# Editing a nanobody against a surface-adhesin protein E-like domain

The target is a surface-adhesin protein E-like domain-containing protein from Gemmatimonadota.

Target sequence: MRLPSLLLLCALSTAAHAQAANTRWQDIGKTSSGNTVYVDARSVKDSVGMKVALVRTVYAEPVSTPQGPITGSRARAMFDCANQKVAVLENIIYHDERANRIYRQSAPRQPGFGPALQSTFAHVAMQHLCAARR

Starting nanobody, numbered sequentially along the chain: QVQLVESGGGLVQAGGSLRLSCAASGSISSINVMGWYRQAPGKQRELVAAITYDGSAEYADSVKGRFTISRDNAKNTVYLQMNSLKPGDTAVYYCNLKEIEYADLRKYWGQGTQVTVSS

Modelled complex:
Amino acid sequence: MRLPSLLLLCALSTAAHAQAANTRWQDIGKTSSGNTVYVDARSVKDSVGMKVALVRTVYAEPVSTPQGPITGSRARAMFDCANQKVAVLENIIYHDERANRIYRQSAPRQPGFGPALQSTFAHVAMQHLCAARR
Amino acid sequence: QVQLVESGGGLVQAGGSLRLSCAASGSISSINVMGWYRQAPGKQRELVAAITYDGSAEYADSVKGRFTISRDNAKNTVYLQMNSLKPGDTAVYYCNLKEIEYADLRKYWGQGTQVTVSS
């Protein structure tokens, strides 16, 4: 008699493959304003108590302008997990991320570390990146 | 924390004019859009006009040619000049600020100011 365990293993395998197929942008939660925050899992770099990651924010309610809506952004940021501080290294604000239609881009020459305030994308990302892993 | 302070509402006869003002208190990002929404009884809140920090303006079709939005960036203040007012313009007018700081979008609303246009 064949065991039901074989069907269970197949179900787990298919769920794992579906997860892997959608891995560039991992949904890591929402800000208090309802904006969805994603991390690029392949962008995460560890360096001596720091993590650098590309973080994507999709606005629940785009901002209308005469040139079109502003729909989201990407930020490359450095996270100091020990001190709970973040520095934004680069920021791109989009009209249309898929078409690479940019509203504004900035990259400060000397990024400063500041607190990851509870309402911000950085707070959501820090909780994810700096959490203890199993 | 940003607060929006509105002024300039009131009662006016049809064909008349009003000028609304809204000042944002506190520190705001230079990447922002200020504007005016209105809500008449039993209706959904609708956009009236919006203006970017750079001065690019957008209007609802129902107010084009009659209303003009402008802003003073030094004072973080937005204005709505309302000309040729009609009874259908009667509503509570709300100041709105949307600001983007790094990747974060934040939205703020004023308390609203009543505009009443009598026939």

Every structure and outcome here is computed, and none is a laboratory measurement.

1. What does L105Y, in the binder's CDR3, do to binding? It is predicted to weaken it. L105 packs against the target's Y59 and V63, and its backbone hydrogen-bonds to the target's N35. With tyrosine there is no reliable docking, perhaps because the rigid ring is too bulky. The starting design remains the incumbent.

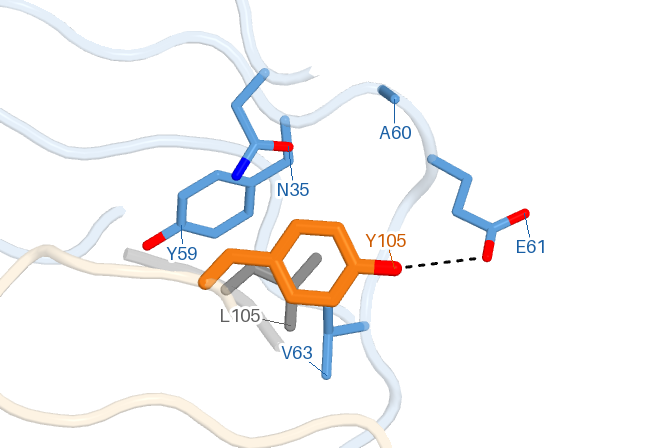
L105Y near target N35, Y59 and V63, with the old side chain gray, the new one orange and target residues blue. Throughout, dashed lines are the polar contacts of just the one model drawn; only those that persist from model to model count as bonds in the text.

2. Would D104Q hurt how this binder sticks? Yes, it is predicted to hurt. D104, in CDR3, rests against the target's T120 and F121 and hydrogen-bonds to the F121 backbone. The variant has no dependable pose, suggesting that a longer, neutral side chain cannot keep that bond.

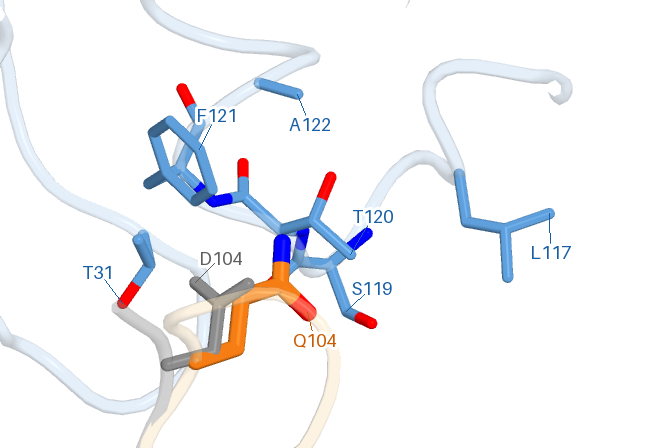
D104Q laid onto the earlier pose, near target T120 and F121.

3. After T52N, in CDR2, does the binder hold the target more or less avidly? Less avidly, the prediction suggests. T52 only grazes the target's T65 and P66, yet asparagine leaves the placement uncertain. Such faint contacts do not explain the loss.

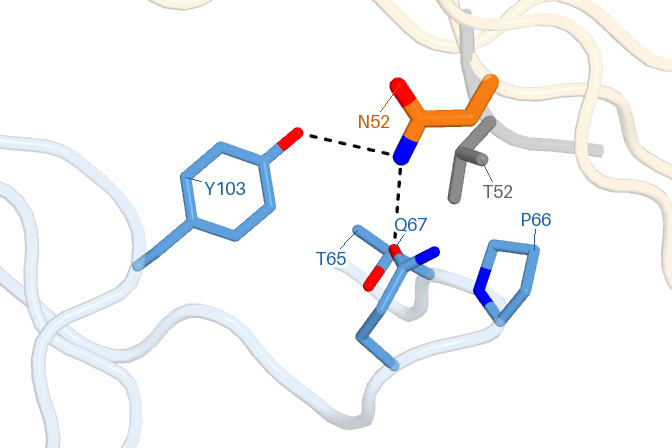
T52N near target T65 and P66.

4. Does L105M tend to improve or spoil binding? It is predicted to improve it, and this variant becomes the incumbent. Methionine keeps the backbone bond to target N35 and the packing on Y59, and trades contact with V63 for packing on N35. Elsewhere, binder V33, D54 and K98 gain contacts with target S64, P66 and E61, respectively. A flexible, unbranched chain may settle in where tyrosine's ring cannot.

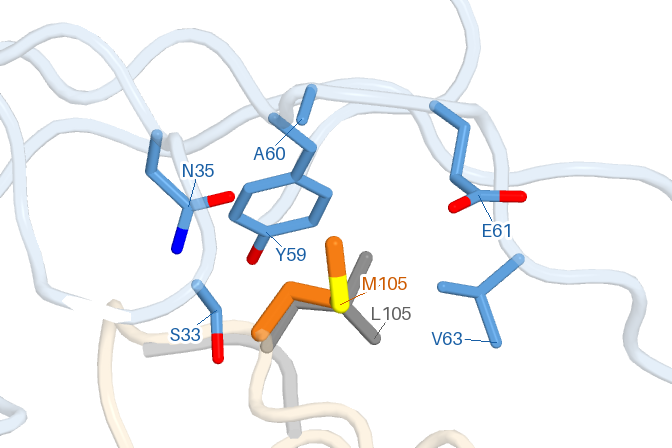
L105M near target N35, Y59 and V63.

5. What does A103P do to binding? It is predicted to weaken it greatly. A103, in CDR3, touches the target's F121 and uses its backbone to hydrogen-bond with Y59 and S73. Proline lacks an amide hydrogen and restricts the backbone, either of which could explain why no convincing complex forms.

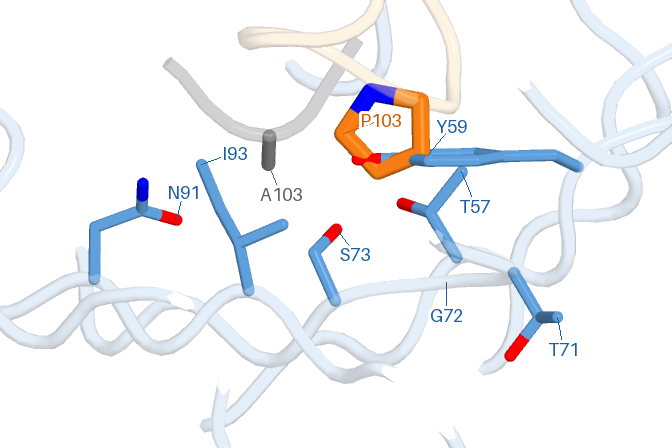
A103P laid onto the earlier pose, near target Y59 and S73.

6. Would R106I hurt binding? Yes, badly, according to the prediction. R106, in CDR3, merely brushes the target's S33, S119 and T120, but the variant finds no settled position. Those contacts say little about why, though a hydrophobic side chain may be ill suited to such polar neighbours.

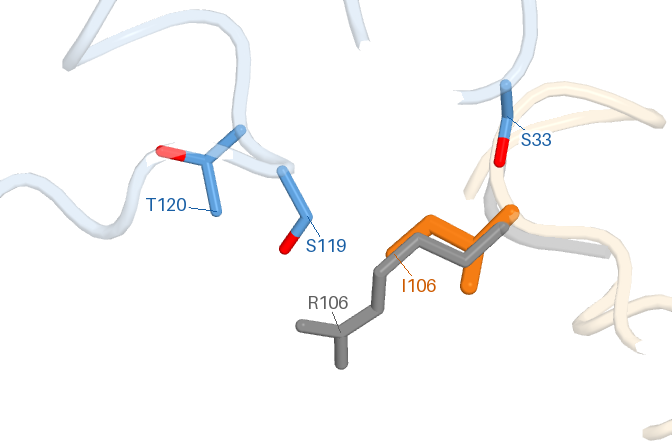
R106I laid onto the earlier pose, near target S33, S119 and T120.

7. After I100S, is binding more or less avid? Much less avid, in the model. I100, in CDR3, nestles against a hydrophobic patch formed by the target's Y59, V63 and I70. Small, polar serine would probably leave that patch poorly covered, and the docking becomes unreliable.

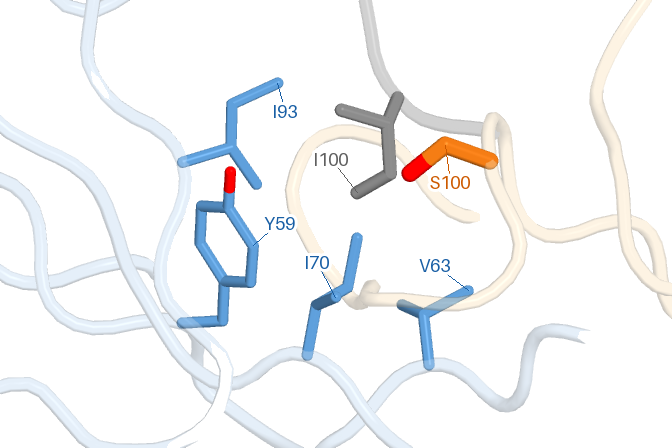
I100S laid onto the earlier pose, near target Y59, V63 and I70.

8. Does R106L improve or spoil binding? It is expected to spoil it severely. Arginine's light contact with target S33, S119 and T120 gives way to an uncertain pose. Since leucine fares like isoleucine, the cause may be the loss of arginine's charge or reach, although the contacts cannot confirm this.

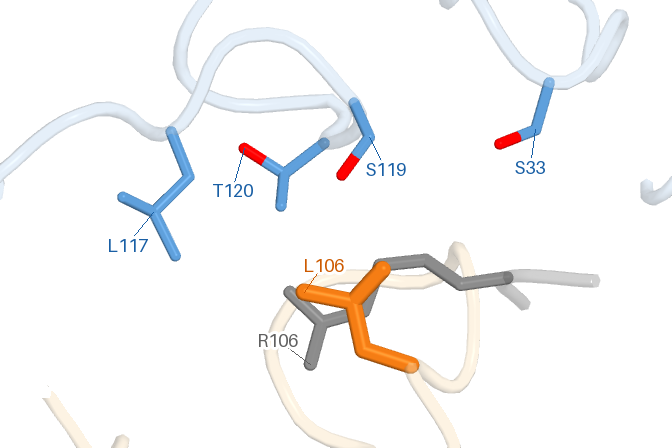
R106L near target S33, S119 and T120.

9. What does V33P, in CDR1, do to binding? Predicted binding falls sharply. In the incumbent, binder V33 lies against target S64, while the variant has no trustworthy placement. Proline may distort the backbone where CDR1 meets the framework, costing more than that contact alone.

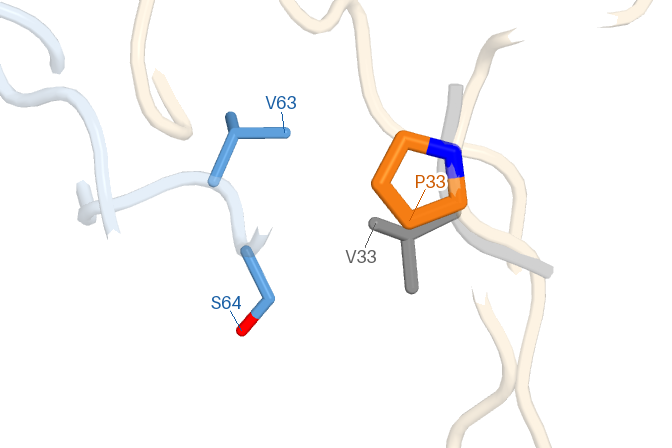
V33P laid onto the earlier pose, near target V63 and S64.

10. Would K98R hurt binding? Yes, a large loss is predicted. K98, at the base of CDR3, packs against the target's E61 and forms a salt bridge with it. Arginine keeps the positive charge yet yields no reliable pose, so lysine's slimmer tip and exact reach probably matter too.

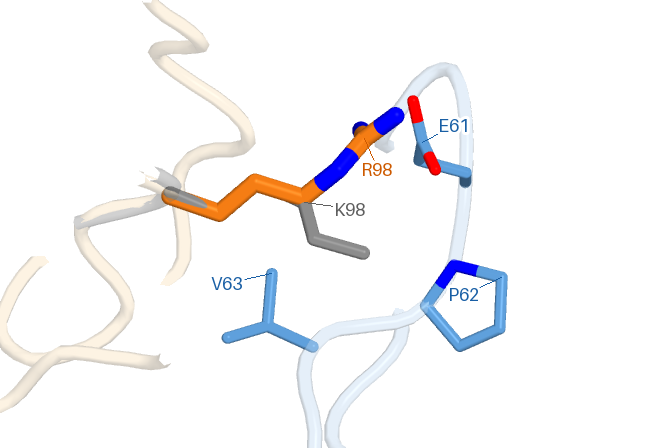
K98R laid onto the earlier pose, near target E61 and V63.

11. After D104F, does the binder hold on more or less avidly? Far less avidly, by prediction. Phenylalanine's side chain cannot reproduce aspartate's hydrogen bond to the target's F121 backbone. The variant does not dock convincingly, so a nearby aromatic residue is apparently no guarantee that another ring will fit.

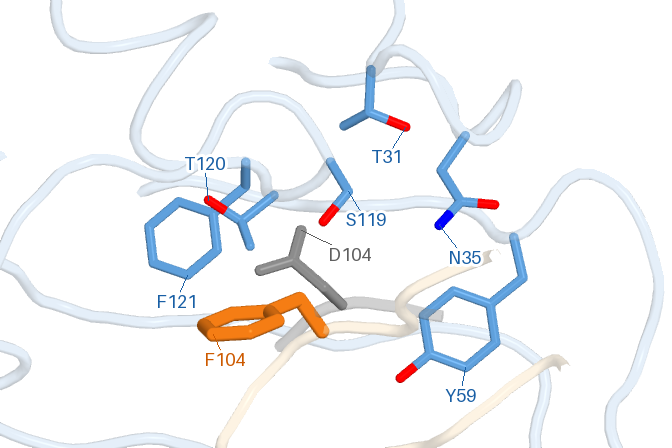
D104F near target T120 and F121.

12. Does K98L improve or spoil binding? It is predicted to spoil it badly. Leucine offers a hydrocarbon surface but no charge to pair with the target's E61. The pose becomes uncertain, consistent with the salt bridge helping to hold the binder in place.

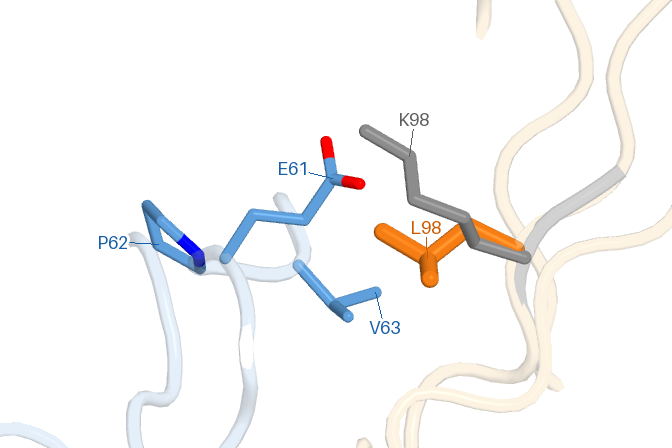
K98L laid onto the earlier pose, near target E61 and V63.

13. What does I100P do to binding? It greatly weakens it in the model, leaving no well-defined complex. Proline is largely nonpolar, but it probably cannot reach across target Y59, V63 and I70 as isoleucine does, and it may also bend CDR3.

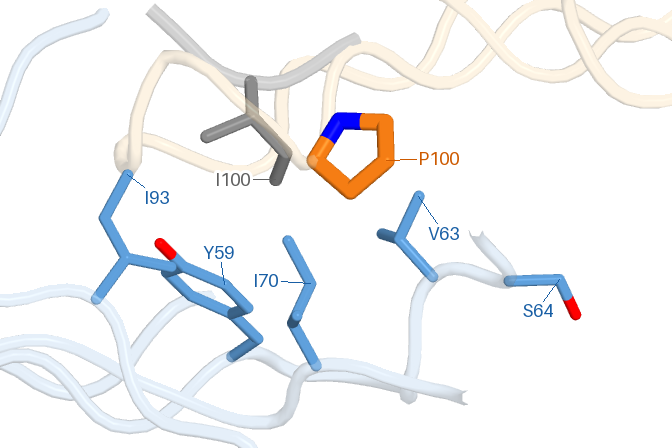
I100P laid onto the earlier pose, near target Y59, V63 and I70.

14. Would D104N hurt binding? Yes, it is predicted to hurt a great deal. Asparagine nearly matches aspartate in size, yet the arrangement against target T120 and F121 is no longer dependable. Together with glutamine and phenylalanine, this points to the charged carboxylate, a strong acceptor for a backbone amide hydrogen.

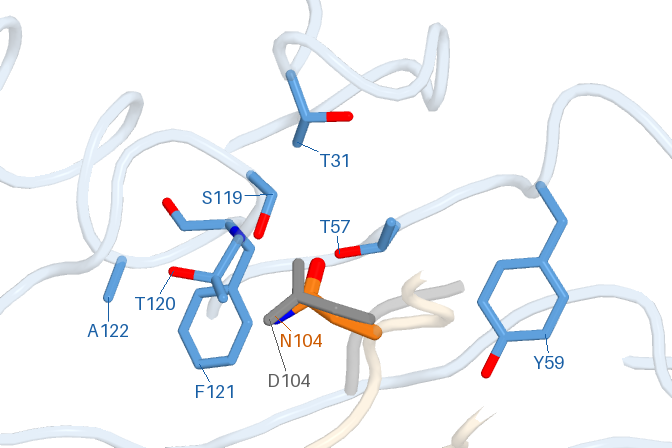
D104N near target T120 and F121.

15. After K98G, is binding more or less avid? Much less avid, the calculation suggests. Glycine removes the side chain that both packs against and pairs with target E61, and no firm placement emerges. As with arginine and leucine, the site seems to need lysine's combination of charge and shape.

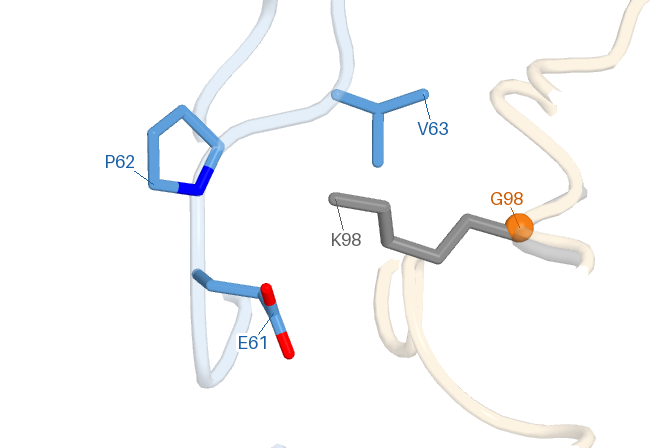
K98G laid onto the earlier pose, near target E61 and V63.

16. Does I100F improve or spoil binding? It is expected to spoil it markedly. Phenylalanine is hydrophobic enough for target Y59, V63 and I70, yet the variant docks unreliably. Read alongside serine and proline, this suggests a patch that selects for isoleucine's size and shape.

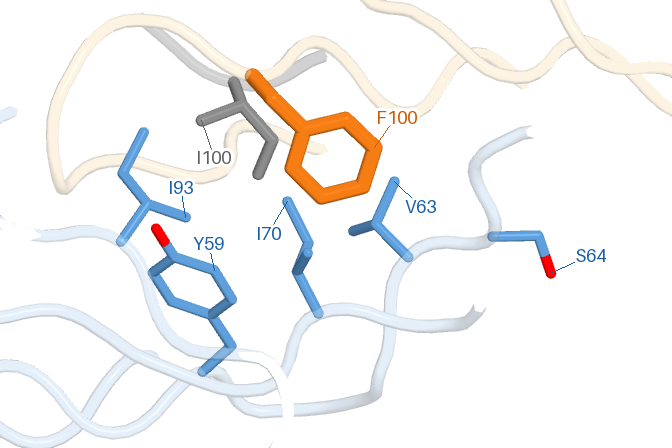
I100F laid onto the earlier pose, near target Y59, V63 and I70.

17. What does D104W do to binding? A steep drop is predicted, again without a credible pose. Tryptophan is much larger than aspartate, and its side chain has no good acceptor for the target's F121 backbone. Like the other replacements here, it lacks the compact carboxylate that this site appears to favor.

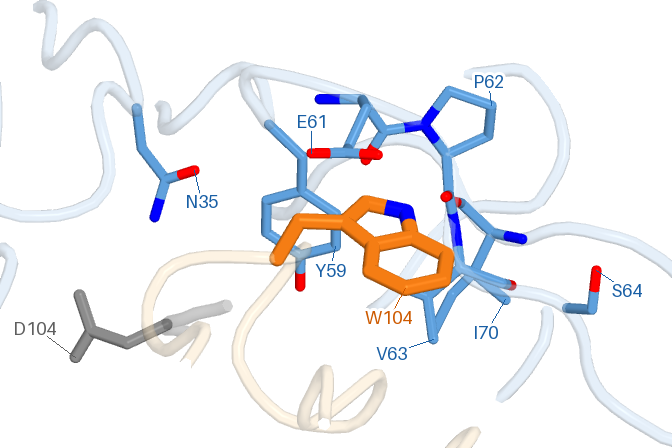
D104W near target N35, Y59, E61 and V63.

18. Would Y102G hurt binding? No, it is predicted to help greatly, and this variant becomes the incumbent. Y102, in CDR3, packs on the target's V88 and hydrogen-bonds through its backbone to N91. Glycine gives up the packing but keeps the bond. Lost contact does not itself explain a gain, but removing the ring or freeing the backbone may let the loop seat better.

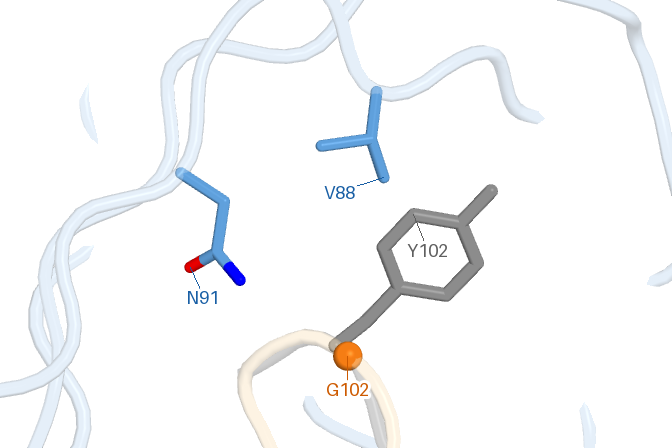
Y102G near target V88 and N91.

The best design overall carries L105M and Y102G. It has a confidently modelled interface and is predicted to bind far better than the start.

Final sequence: QVQLVESGGGLVQAGGSLRLSCAASGSISSINVMGWYRQAPGKQRELVAAITYDGSAEYADSVKGRFTISRDNAKNTVYLQMNSLKPGDTAVYYCNLKEIEGADMRKYWGQGTQVTVSS

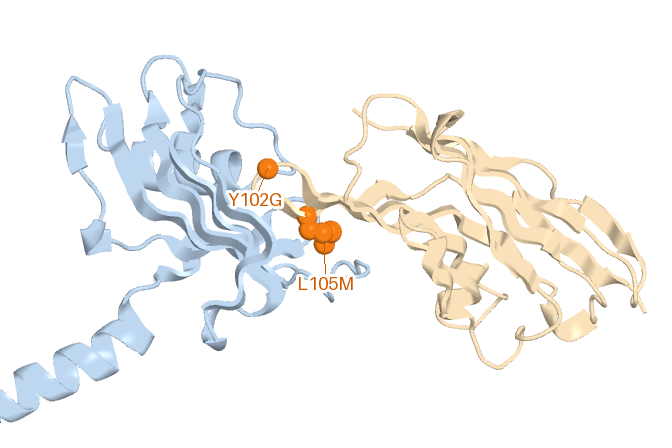
The final complex, with the target pale blue, the binder pale orange and the side chains that differ from the start as orange spheres.

What does this target want from a binder? The predictions favor an interface carried mainly by CDR3, with lysine at 98 pairing with target E61, isoleucine at 100 covering target Y59, V63, I70 and I93, and aspartate at 104 bonding to the target's F121 backbone. They favor glycine at 102, alanine at 103 and flexible methionine at 105, whose backbones bond to target N91, to Y59 and S73, and to N35, respectively.

Around this core, the predictions support keeping binder R106 beside target S119, and binder V33 and T52 against target S64. Binder K107 also pairs with target E61, though it is never varied here.

They argue against proline at 33, 100 or 103, aromatic rings at 100, 102, 104 or 105, and branched hydrophobic residues at 106. Even conservative edits such as K98R and D104N are disfavored, so a side chain probably has to match its site in both charge and shape.